Designing an antibody Fv against the PpiC domain of Xylella fastidiosa chaperone SurA

Target sequence: ATEYHARHILVRITEKQKEAEAKAKIDTLRARIAGGADFQTVARESSEDANNSNQGGDLGWFPSDAFGADFGNHVKALADGNVSEPFRSAAGWHIVQRLG

Starting Fv, numbered sequentially along each chain: VH: QVQLVESGGGVVRPGRSLRLSCAASGFTFSDYEMNWVRQAPGKGLEWVAYISALGDSKYYRDSVKGRFTISRDDSKNTLYLQMNSLRTEDTAVYYCARVRKGDSFSSNLISGMDVWGLGTTVTVSS VL: DIVMTQSPLSLSVTPGEPASISCRSSQSYRMSRFFHFLDWYLQKPGHSPQLLIYLASKRFSGVPDRFSGSGSGTEYTLKISRVEAEDVGVYYCMQSIHHPYTFGQGTKLEIK

The two are predicted to dock like this:
């Protein structure tokens, strides 16, 4: 397929939230999900992508490179339903769950 | 002011190499995905290569794959195109171009090339 | 590869009159939402290309509102409501759904 459906959690790298701090934060969120927390709930509480955090991090359907190839390649690598380990894009640190 | 300036073009014989550079200024270069686009004399535009913002993903048109390498050095705000085994059909003006991004991550759709350099001319002739 | 076919390839327009350029993709993709990843560029004589429209219909910053883009599926249109002398050049559509990215062959716009 050339189109994917996914949701994500973003922790941004900013003047106030630098690389190590952002990495520690995303690792904590990943651990909560691994421990059974609902992905959408974690996204609503903690995702720094304001466009979709209130919708559980939903990105809708998109071609793999719609959000850049760095993000898209991690989505492509997931089986449906699976949650990624934390990974980087230029925007910061992500966890993604592939839905289709 | 946002600017891209290419250099490194020239006249070479087939089989030789050239390295093109694209110097970026006026924006945070490391945030942006970049393309090389070329235009043969009197012809239309042709996409050549792409590099992601982190530099981890690279794509090439089939006719240059294995001969050209796109790369970036974010510490120097510079994009490169290493062109090996040049052929006469590679003769063109080469442009670097920045991919537009939006205000947030989910607005960073593939949306167009909003900044282009002036181009550098590559002529491959016997 | 997706072939993008522009029509017409050449256009001669009286100043103040409208112009319309179409762009058709060679392949039908089952993901209809992605046909909006289509850009329009203008290359004025002696200059680098410049972005006019992105995502099929969104006007880039600084582009006059006489330019508009529309379309879906395999067919897309650029319209200029009133052509001005500064609009002379070659117009290209480009798809960015699928590698390799591909341009149309160009439409040369001239003033009568």
């Amino acid at each position: 397929a050339t189109e994917y459906h996914a949701r994500h959690i973003l922790v941004r790298i900013t003047e106030k939230q630098k690389e190590a701090e952002a990495k520690a934060k995303i690792d904590t969120l990943r651990a909560r999900i691994a421990g059974g927390a609902d992905f959408q709930t974690v996204a609503r509480e903690s995702s720094e992508d304001a466009n979709n955090s209130n919708q559980g991090g939903d990105l809708g359907w998109f071609p793999s490179d719609a959000f850049g190839a760095d993000f898209g390649n991690h989505v492509k690598a997931l089986a449906d339903g699976n949650v990624s380990e934390p990974f980087r894009s230029a925007a910061g640190w992500h966890i993604v769950q592939r839905l289709g | 002011q946002v600017q891209l300036v290419e250099s490194g073009g020239g006249v070479v014989r087939p089989g030789r190499s050239l390295r093109l550079s694209c110097a970026a200024s006026g924006f945070t270069f490391s945030d942006y995905e970049m393309n090389w686009v070329r235009q043969a004399p009197g012809k239309g535009l042709e996409w050549v290569a792409y590099i992601s913002a982190l530099g981890d993903s690279k794509y090439y048109r089939d006719s240059v794959k294995g001969r050209f390498t796109i790369s970036r050095d974010d510490s120097k705000n510079t994009l490169y195109l290493q062109m090996n085994s040049l052929r006469t059909e590679d003769t063109a003006v080469y442009y670097c171009a920045r991919v537009r991004k939006g205000d947030s991550f989910s607005s960073n759709l593939i949306s167009g090339m909003d900044v282009w350099g002036l181009g550098t001319t590559v002529t491959v002739s016997s | 590869d997706i072939v993008m076919t522009q029509s017409p390839l050449s256009l001669s327009v009286t100043p103040g009159e409208p112009a319309s350029i179409s762009c058709r993709s060679s392949q039908s993709y089952r993901m209809s939402r992605f046909f909006h990843f289509l850009d329009w560029y203008l290359q004025k004589p002696g200059h680098s290309p410049q972005l006019l429209i992105y995502l099929a219909s969104k006007r880039f910053s600084g582009v006059p509102d006489r330019f508009s883009g529309s379309g879906s599926g395999t067919e897309y249109t650029l319209k200029i409501s009133r052509v001005e002398a500064e609009d002379v050049g070659v117009y290209y559509c480009m798809q960015s759904i699928h590698h390799p990215y591909t341009f149309g062959q160009g439409t040369k716009l001239e003033i009568k």

All structures and binding effects described here are predicted by computation, not measured in a laboratory.

Step 1. Heavy-chain Leu54 contacts target Asp70, Arg88 and Ser89; heavy-chain Ser104 and Ser106 hydrogen-bond to target Asn51. What happens on changing heavy-chain Leu54 to Glu, Ser104 to Asp, Ser106 to Thr and Asn108 to Ile? Result: Predicted binding is greatly reduced, with no reliable placement of the antibody. The new acids may repel target Asp70 and Asp49.

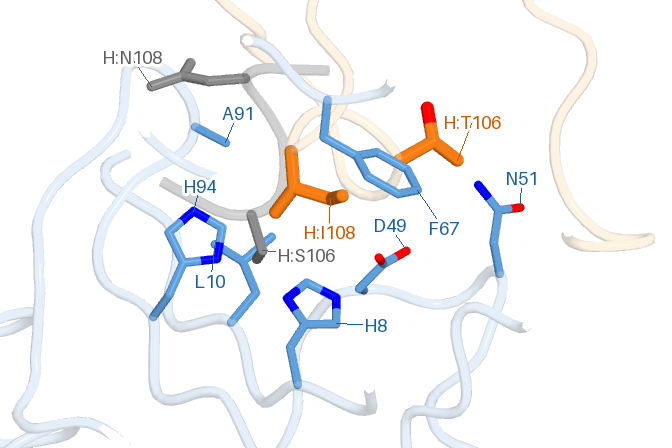
Heavy-chain Asn108 to Ile and Ser106 to Thr, old side chains (gray) overlaid on the new pose (orange), with target Asp49, Asn51 and Phe67 (blue). Dashes in these pictures mark polar contacts in a single prediction; the text counts only contacts that most of the models share.

Step 2. Heavy-chain Ser106 hydrogen-bonds to target Asp49 and Asn51, while heavy-chain Leu109 and Ile110 cover target Ala66. What about heavy-chain Ser106 to Gly, Leu109 to Ile and Ile110 to Pro, with light-chain Tyr101 to Arg? Result: The predicted effect is strongly negative and the pose uncertain, so the starting design stays. Losing the serine hydroxyl may contribute.

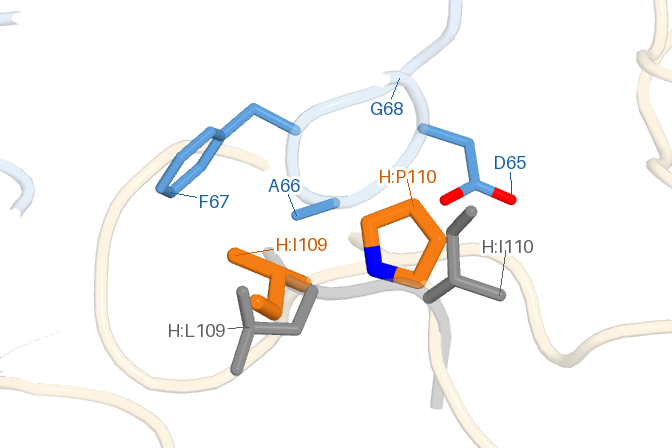
Heavy-chain Ile110 to Pro and Leu109 to Ile, beside target Ala66 and Phe67.

Step 3. Heavy-chain Asp56 lies near target Asp70, heavy-chain Ser57 hydrogen-bonds to target Asn73, and light-chain Met31 touches target Glu3. How do heavy-chain Asp56 to Glu and Ser57 to Thr fare with light-chain Met31 to Tyr and Phe34 to Tyr? Result: Predicted binding is improved, making this the best design so far. The threonine keeps the bond and adds packing against target Ala69 and a hydrogen bond to Asp70. Light-chain Tyr31 gains a backbone hydrogen bond to target Glu3 and reaches Trp61. The added methyl and aromatic ring may fit more snugly, though neither is tested alone.

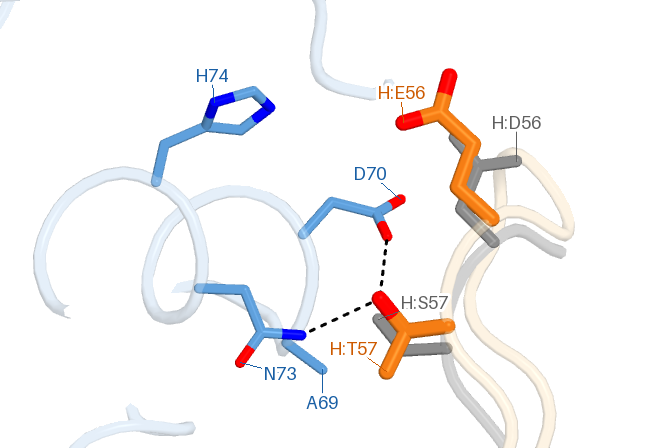
Heavy-chain Ser57 to Thr and Asp56 to Glu, near target Ala69, Asp70 and Asn73.

Step 4. Light-chain Tyr29 and Ser32 both contact target Glu3 and Pro63. What follows from changing Tyr29 to Arg and Ser32 to His? Result: Predicted binding is essentially unchanged, and neither is kept. The arginine hydrogen-bonds to target Ala1 and Thr2 while the histidine retains Glu3, suggesting an even trade.

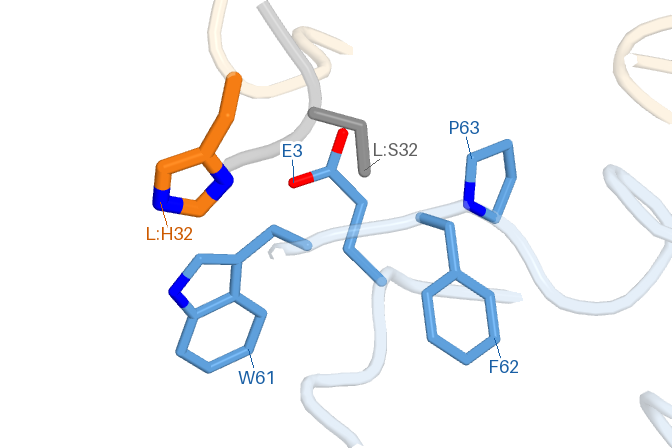
Light-chain Ser32 to His, with target Glu3 and Trp61.

Step 5. Light-chain Phe35 rests against target Phe62, Pro63 and Ala66, and light-chain His98 grazes target Thr2. Does changing Phe35 to Pro and His98 to Gln matter? Result: The predicted effect is neutral. The proline makes no lasting contact and the glutamine only faint ones, so the ring's packing appears replaceable.

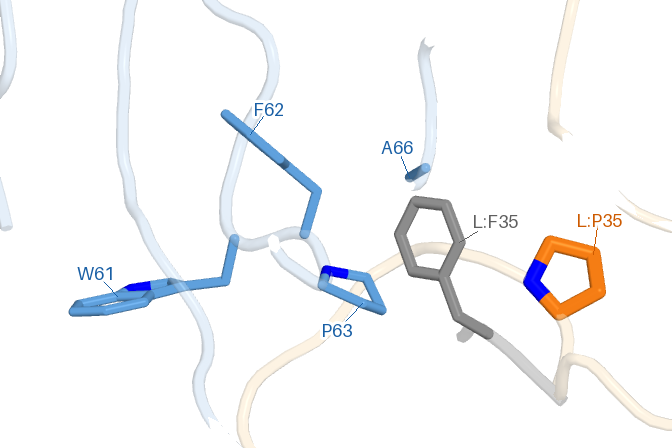
Light-chain Phe35 to Pro, with target Phe62, Pro63 and Ala66.

Step 6. Heavy-chain Leu54 meets target Asp70, Arg88 and Ser89, heavy-chain Tyr59 meets target Ala69, and light-chain Tyr31 meets target Glu3 and Trp61. What of heavy-chain Glu33 to Thr, Leu54 to Ser and Tyr59 to His, plus light-chain Tyr31 to Trp? Result: Predicted binding is sharply reduced, and no dependable complex emerges. Lost leucine packing is one possible cause.

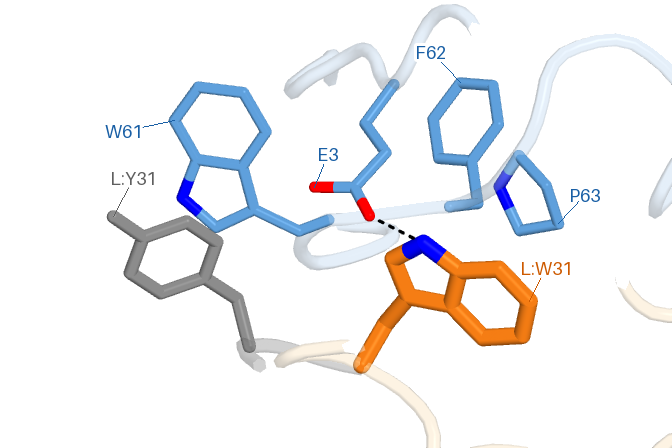
Light-chain Tyr31 to Trp, overlaid on the new pose near target Glu3 and Trp61.

Step 7. Heavy-chain Ser52 hydrogen-bonds to target Asp70, and light-chain Tyr31 lies against target Glu3 and Trp61. What comes of changing Ser52 to His and Tyr31 to Asn? Result: A large negative effect is predicted, with the pose unresolved. Histidine may be too bulky for the serine's place, and asparagine lacks a ring for packing.

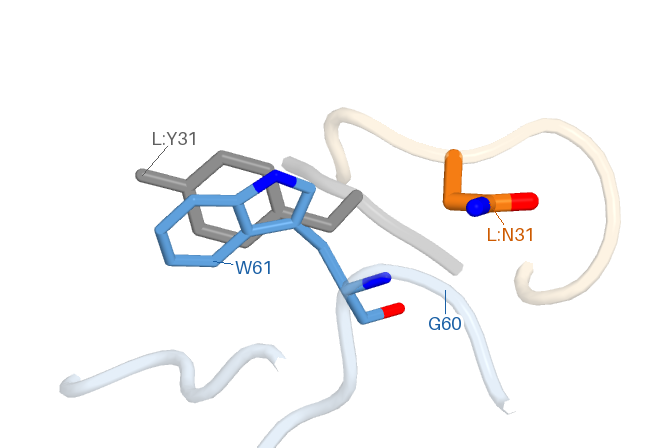
Light-chain Tyr31 to Asn, overlaid on the new pose near target Gly60 and Trp61.

Step 8. Heavy-chain Leu109 touches target Phe67, and light-chain Tyr29 and Tyr31 touch target Glu3. How does the design respond to heavy-chain Leu109 to Ile with light-chain Tyr29 to Leu, Tyr31 to Phe and Tyr101 to Arg? Result: Predicted binding is reduced. The isoleucine and phenylalanine still pack, but light-chain Leu29 loses contact. Backbone hydrogen bonds from light-chain residues 30 to 32 to target Glu3 also disappear, which may explain the decline.

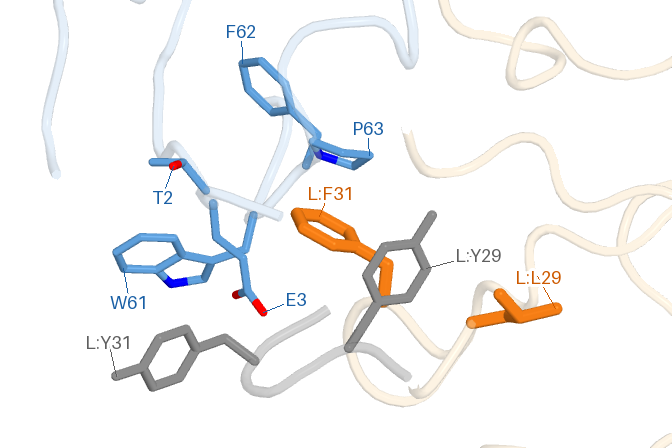
Light-chain Tyr31 to Phe and Tyr29 to Leu, overlaid on the new pose near target Glu3 and Pro63.

Step 9. Heavy-chain Tyr59 covers target Ala69, and the backbone of light-chain Arg30 hydrogen-bonds to target Glu3. What do Tyr59 to Ser and Arg30 to Tyr do? Result: They leave predicted binding about the same. Neither new residue holds a contact, but gains elsewhere, including light-chain Tyr31 with target Ala1, may compensate.

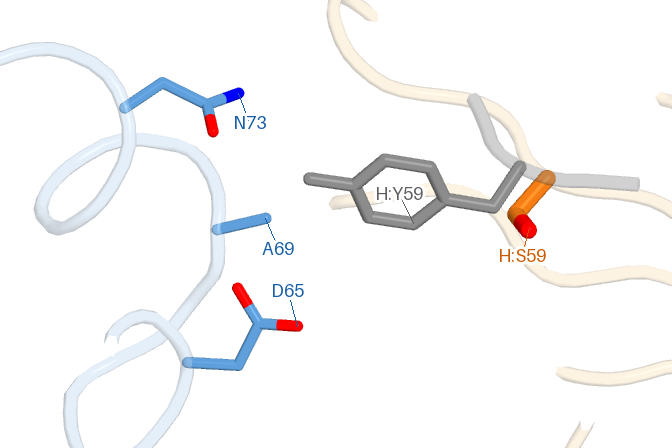
Heavy-chain Tyr59 to Ser, with target Asp65, Ala69 and Asn73.

Step 10. Light-chain Tyr31 contacts target Glu3 and Trp61, while light-chain His98 skims target Thr2. What about Tyr31 to Leu and His98 to Asn? Result: Predicted binding is roughly unchanged, so the step 3 design stays. The leucine lies against target residues 1 to 3 and Pro63, suggesting that a ring is optional here.

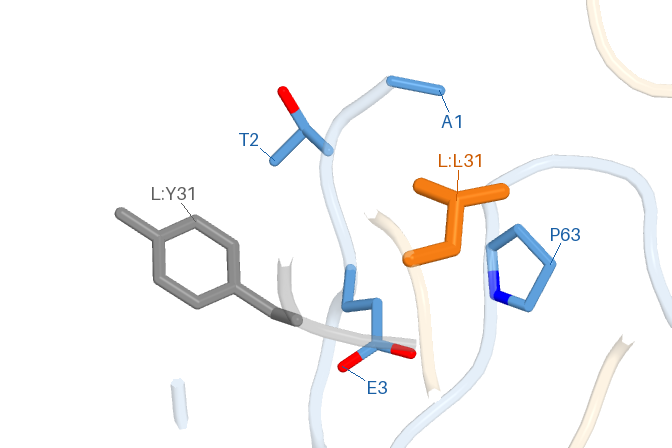
Light-chain Tyr31 to Leu, overlaid on the new pose near target Ala1, Glu3 and Pro63.

Step 11. Heavy-chain Ile110 now leans on target Phe67, and light-chain Tyr101 grazes target Asp65. What follows from heavy-chain Ile110 to Pro with light-chain His36 to Thr, His98 to Gln and Tyr101 to Arg? Result: The predicted effect is positive, and all four carry forward. The new residues touch the target faintly at most, so contacts do not explain the gain. The proline and arginine also appear in step 2, casting suspicion on that step's other changes.

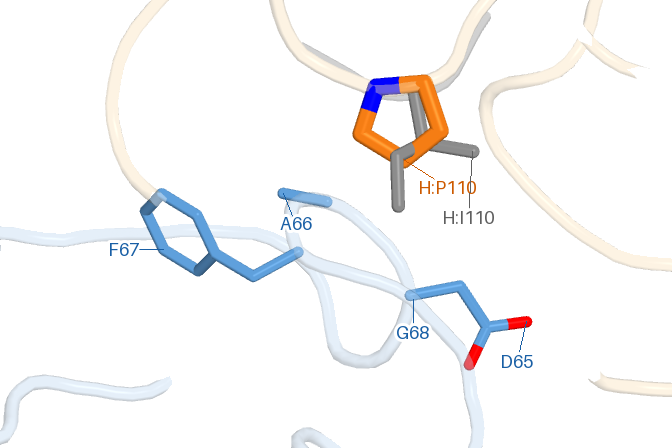
Heavy-chain Ile110 to Pro, beside target Ala66, Phe67 and Gly68.

Step 12. Heavy-chain Glu56 sits near the like-charged target Asp70, heavy-chain Pro110 skims target Ala66, and light-chain Tyr29 and Tyr31 contact target Glu3. How do Glu56 to Ser, Pro110 to Met, Tyr29 to Leu and Tyr31 to Phe fare? Result: Predicted binding is greatly reduced. The serine hydrogen-bonds to target Asp70, and the methionine and phenylalanine pack broadly, but the leucine loses contact. The two light-chain changes, shared with step 8, may outweigh the added contacts.

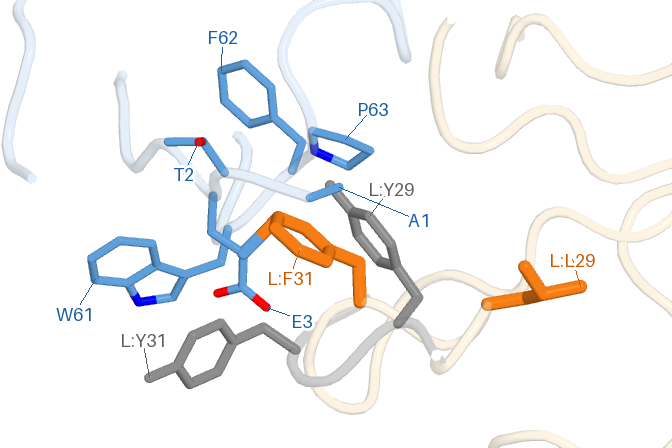
Light-chain Tyr31 to Phe and Tyr29 to Leu, with target Glu3, Trp61 and Pro63.

Step 13. Heavy-chain Gly102 has no lasting target contact, and light-chain Phe35 now only brushes target Phe67. What happens with Gly102 to Pro and Phe35 to Pro? Result: The predicted effect is neutral, and neither is kept. Both prolines stay off the target, perhaps explaining the tolerance.

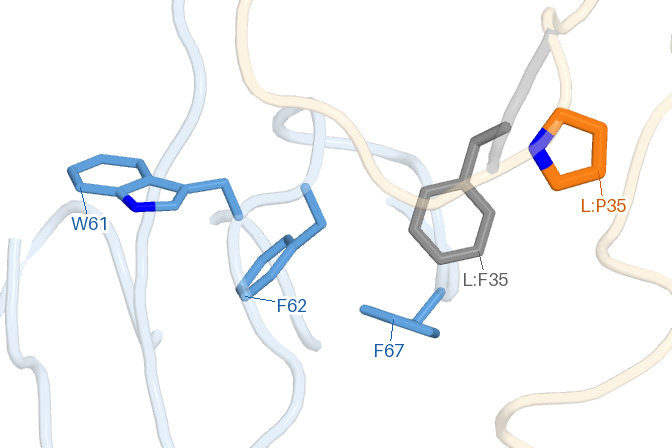
Light-chain Phe35 to Pro, with target Trp61, Phe62 and Phe67.

Step 14. Heavy-chain Glu56 neighbors target Asp70, and light-chain Tyr29 lies against target Ala1, Glu3 and Pro63. What of heavy-chain Glu56 to Ser and Pro110 to Leu, with light-chain Tyr29 to Leu and Phe35 to Pro? Result: Predicted binding is reduced despite new hydrogen bonds to target Asp70 and Ala66. Light-chain Leu29 again loses contact and is a recurring suspect, although never tested alone.

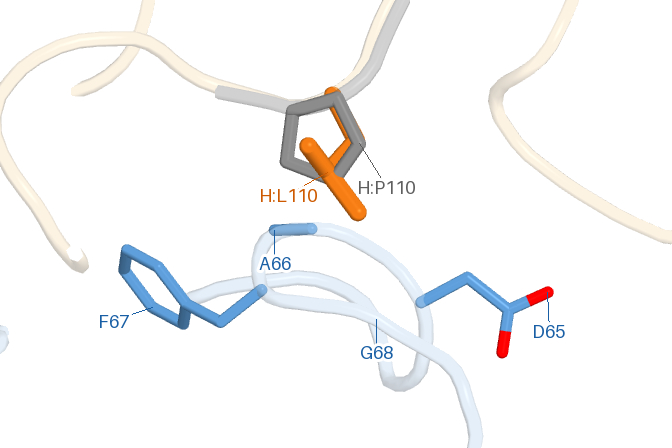
Heavy-chain Pro110 to Leu, beside target Ala66 and Phe67.

Step 15. Heavy-chain Phe105 nestles among target His8, Phe67, Phe71, Ala91 and His94; heavy-chain Ser52 and Ser107 hydrogen-bond to target Asp70 and Asn51, respectively. What comes of heavy-chain Ser52 to Arg, Phe105 to Asp and Ser107 to Arg, with light-chain Phe37 to Tyr? Result: The predicted effect is strongly negative, leaving no trustworthy pose. A charge probably suits this largely aromatic pocket poorly, and the arginines may crowd their sites.

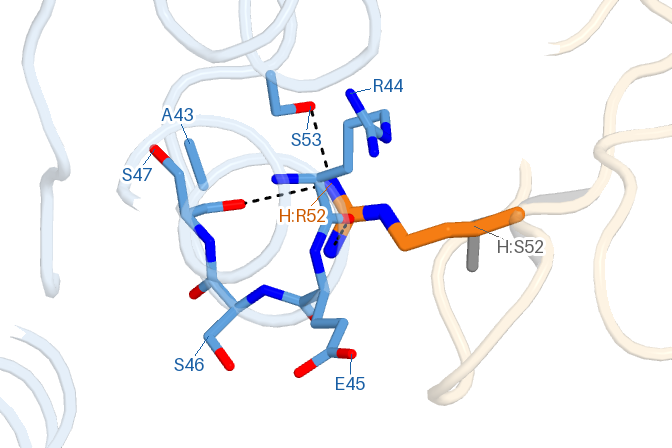
Heavy-chain Ser52 to Arg, overlaid on the new pose near target Arg44, Glu45 and Ser46.

Step 16. Neither heavy-chain Gly102 nor light-chain Lys58 consistently touches the target. Do Gly102 to Pro and Lys58 to Asn matter? Result: Predicted binding is probably reduced. Neither new residue makes steady contact, so any cost is presumably indirect.

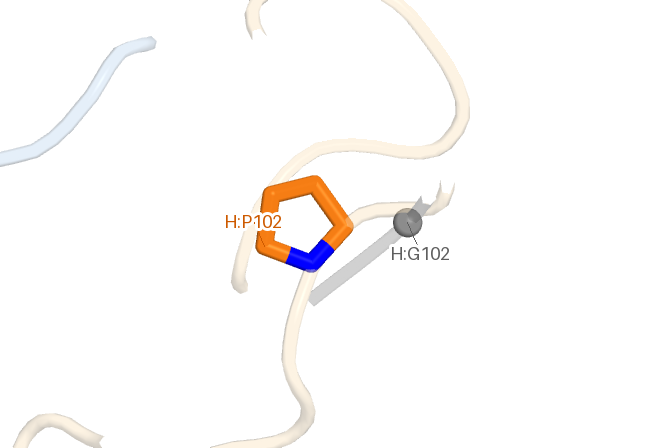
Heavy-chain Gly102 to Pro, with no target residue close enough to draw.

Step 17. Heavy-chain Leu109 rests on target Phe67, while heavy-chain Asp31 and Tyr59 and light-chain Ser32 make only glancing contacts. What about Asp31 to Val, Tyr59 to Lys, Leu109 to Tyr and Ser32 to Phe? Result: Predicted binding is sharply reduced, although all but the lysine pack against the target. Light-chain Tyr29 and Tyr31 lose interactions with target Glu3, so the bulky phenylalanine may disturb their loop.

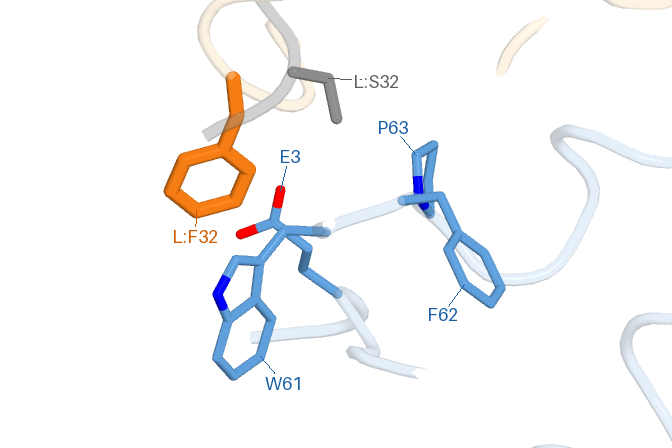
Light-chain Ser32 to Phe, with target Glu3, Trp61 and Pro63.

Step 18. Heavy-chain Thr57 contacts target Ala69 and Asn73, heavy-chain Phe105 fills the aromatic pocket, and light-chain Arg30 and Ser32 graze target Glu3. How do Thr57 to Ile, Phe105 to Asp, Arg30 to His and Ser32 to Tyr fare? Result: A large negative effect is predicted, and the antibody cannot be placed reliably. As in step 15, replacing the pocket's ring with an acid is a likely contributor.

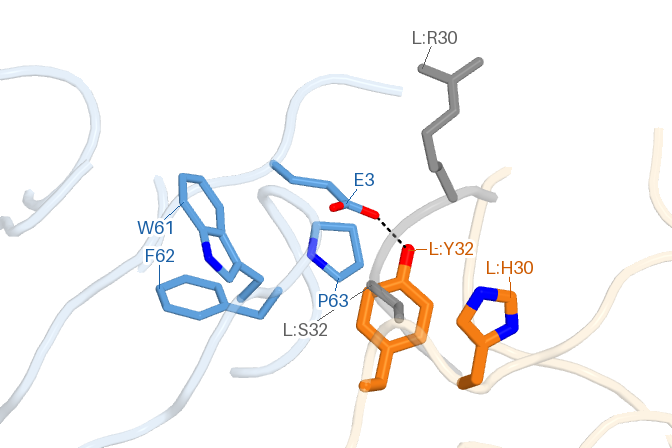
Light-chain Ser32 to Tyr and Arg30 to His, with target Glu3 and Trp61.

Step 19. Heavy-chain Tyr50 leans on target Ala69, and heavy-chain Pro110 skims target residues 66 to 68. What follows from Tyr50 to Met and Pro110 to Ser? Result: Predicted binding is slightly improved, and both are kept. Neither makes much contact, but they may let other residues settle: heavy-chain Thr57 and Tyr59 gain hydrogen bonds to target Asp70 and Asn73, respectively.

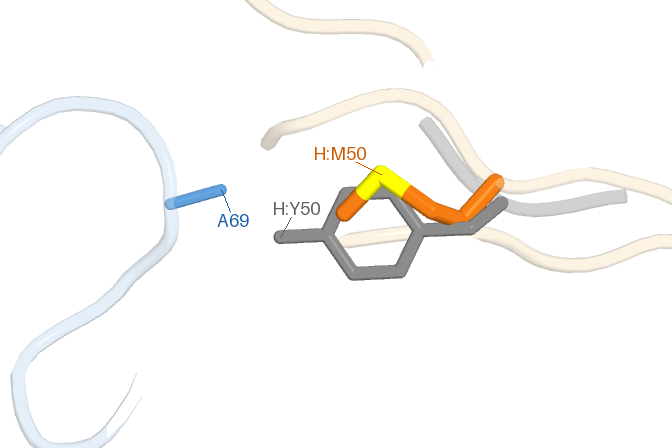
Heavy-chain Tyr50 to Met, beside target Ala69.

The best design overall combines steps 3, 11 and 19, with predicted binding greatly improved over the start: VH: QVQLVESGGGVVRPGRSLRLSCAASGFTFSDYEMNWVRQAPGKGLEWVAMISALGETKYYRDSVKGRFTISRDDSKNTLYLQMNSLRTEDTAVYYCARVRKGDSFSSNLSSGMDVWGLGTTVTVSS VL: DIVMTQSPLSLSVTPGEPASISCRSSQSYRYSRYFTFLDWYLQKPGHSPQLLIYLASKRFSGVPDRFSGSGSGTEYTLKISRVEAEDVGVYYCMQSIQHPRTFGQGTKLEIK

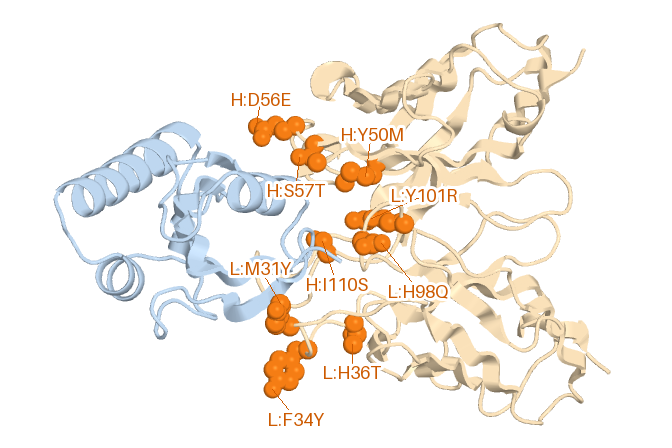
The final complex, with the target pale blue, the binder pale orange and side chains that differ from the start as orange spheres.

What does this target want from a binder? In the heavy chain, the predictions favor an aromatic Phe105 in the pocket around target Phe67, Phe71 and His94. They favor small hydroxyl side chains at heavy-chain 52, 57 and 106, which between them hydrogen-bond to target Asp70, Asn73, Asp49 and Asn51, and leucines for packing at heavy-chain 54 and 109.

In the light chain, they favor Tyr29, Tyr31 and a small Ser32 along target Glu3 and residues 61 to 63, although light-chain Arg29, Leu31 and His32 are tolerated. In the final model, light-chain Phe35 and Phe37 cover target Pro63 and Ala66, while target Asp65 takes a hydrogen bond from light-chain His99 and a salt bridge from light-chain Arg101.

The predictions argue against an acid at heavy-chain 105, bulk at heavy-chain 52 and leucine at light-chain 29, and extra contacts alone do not ensure improved predicted binding. Because every step combines changes, each of these preferences remains an inference.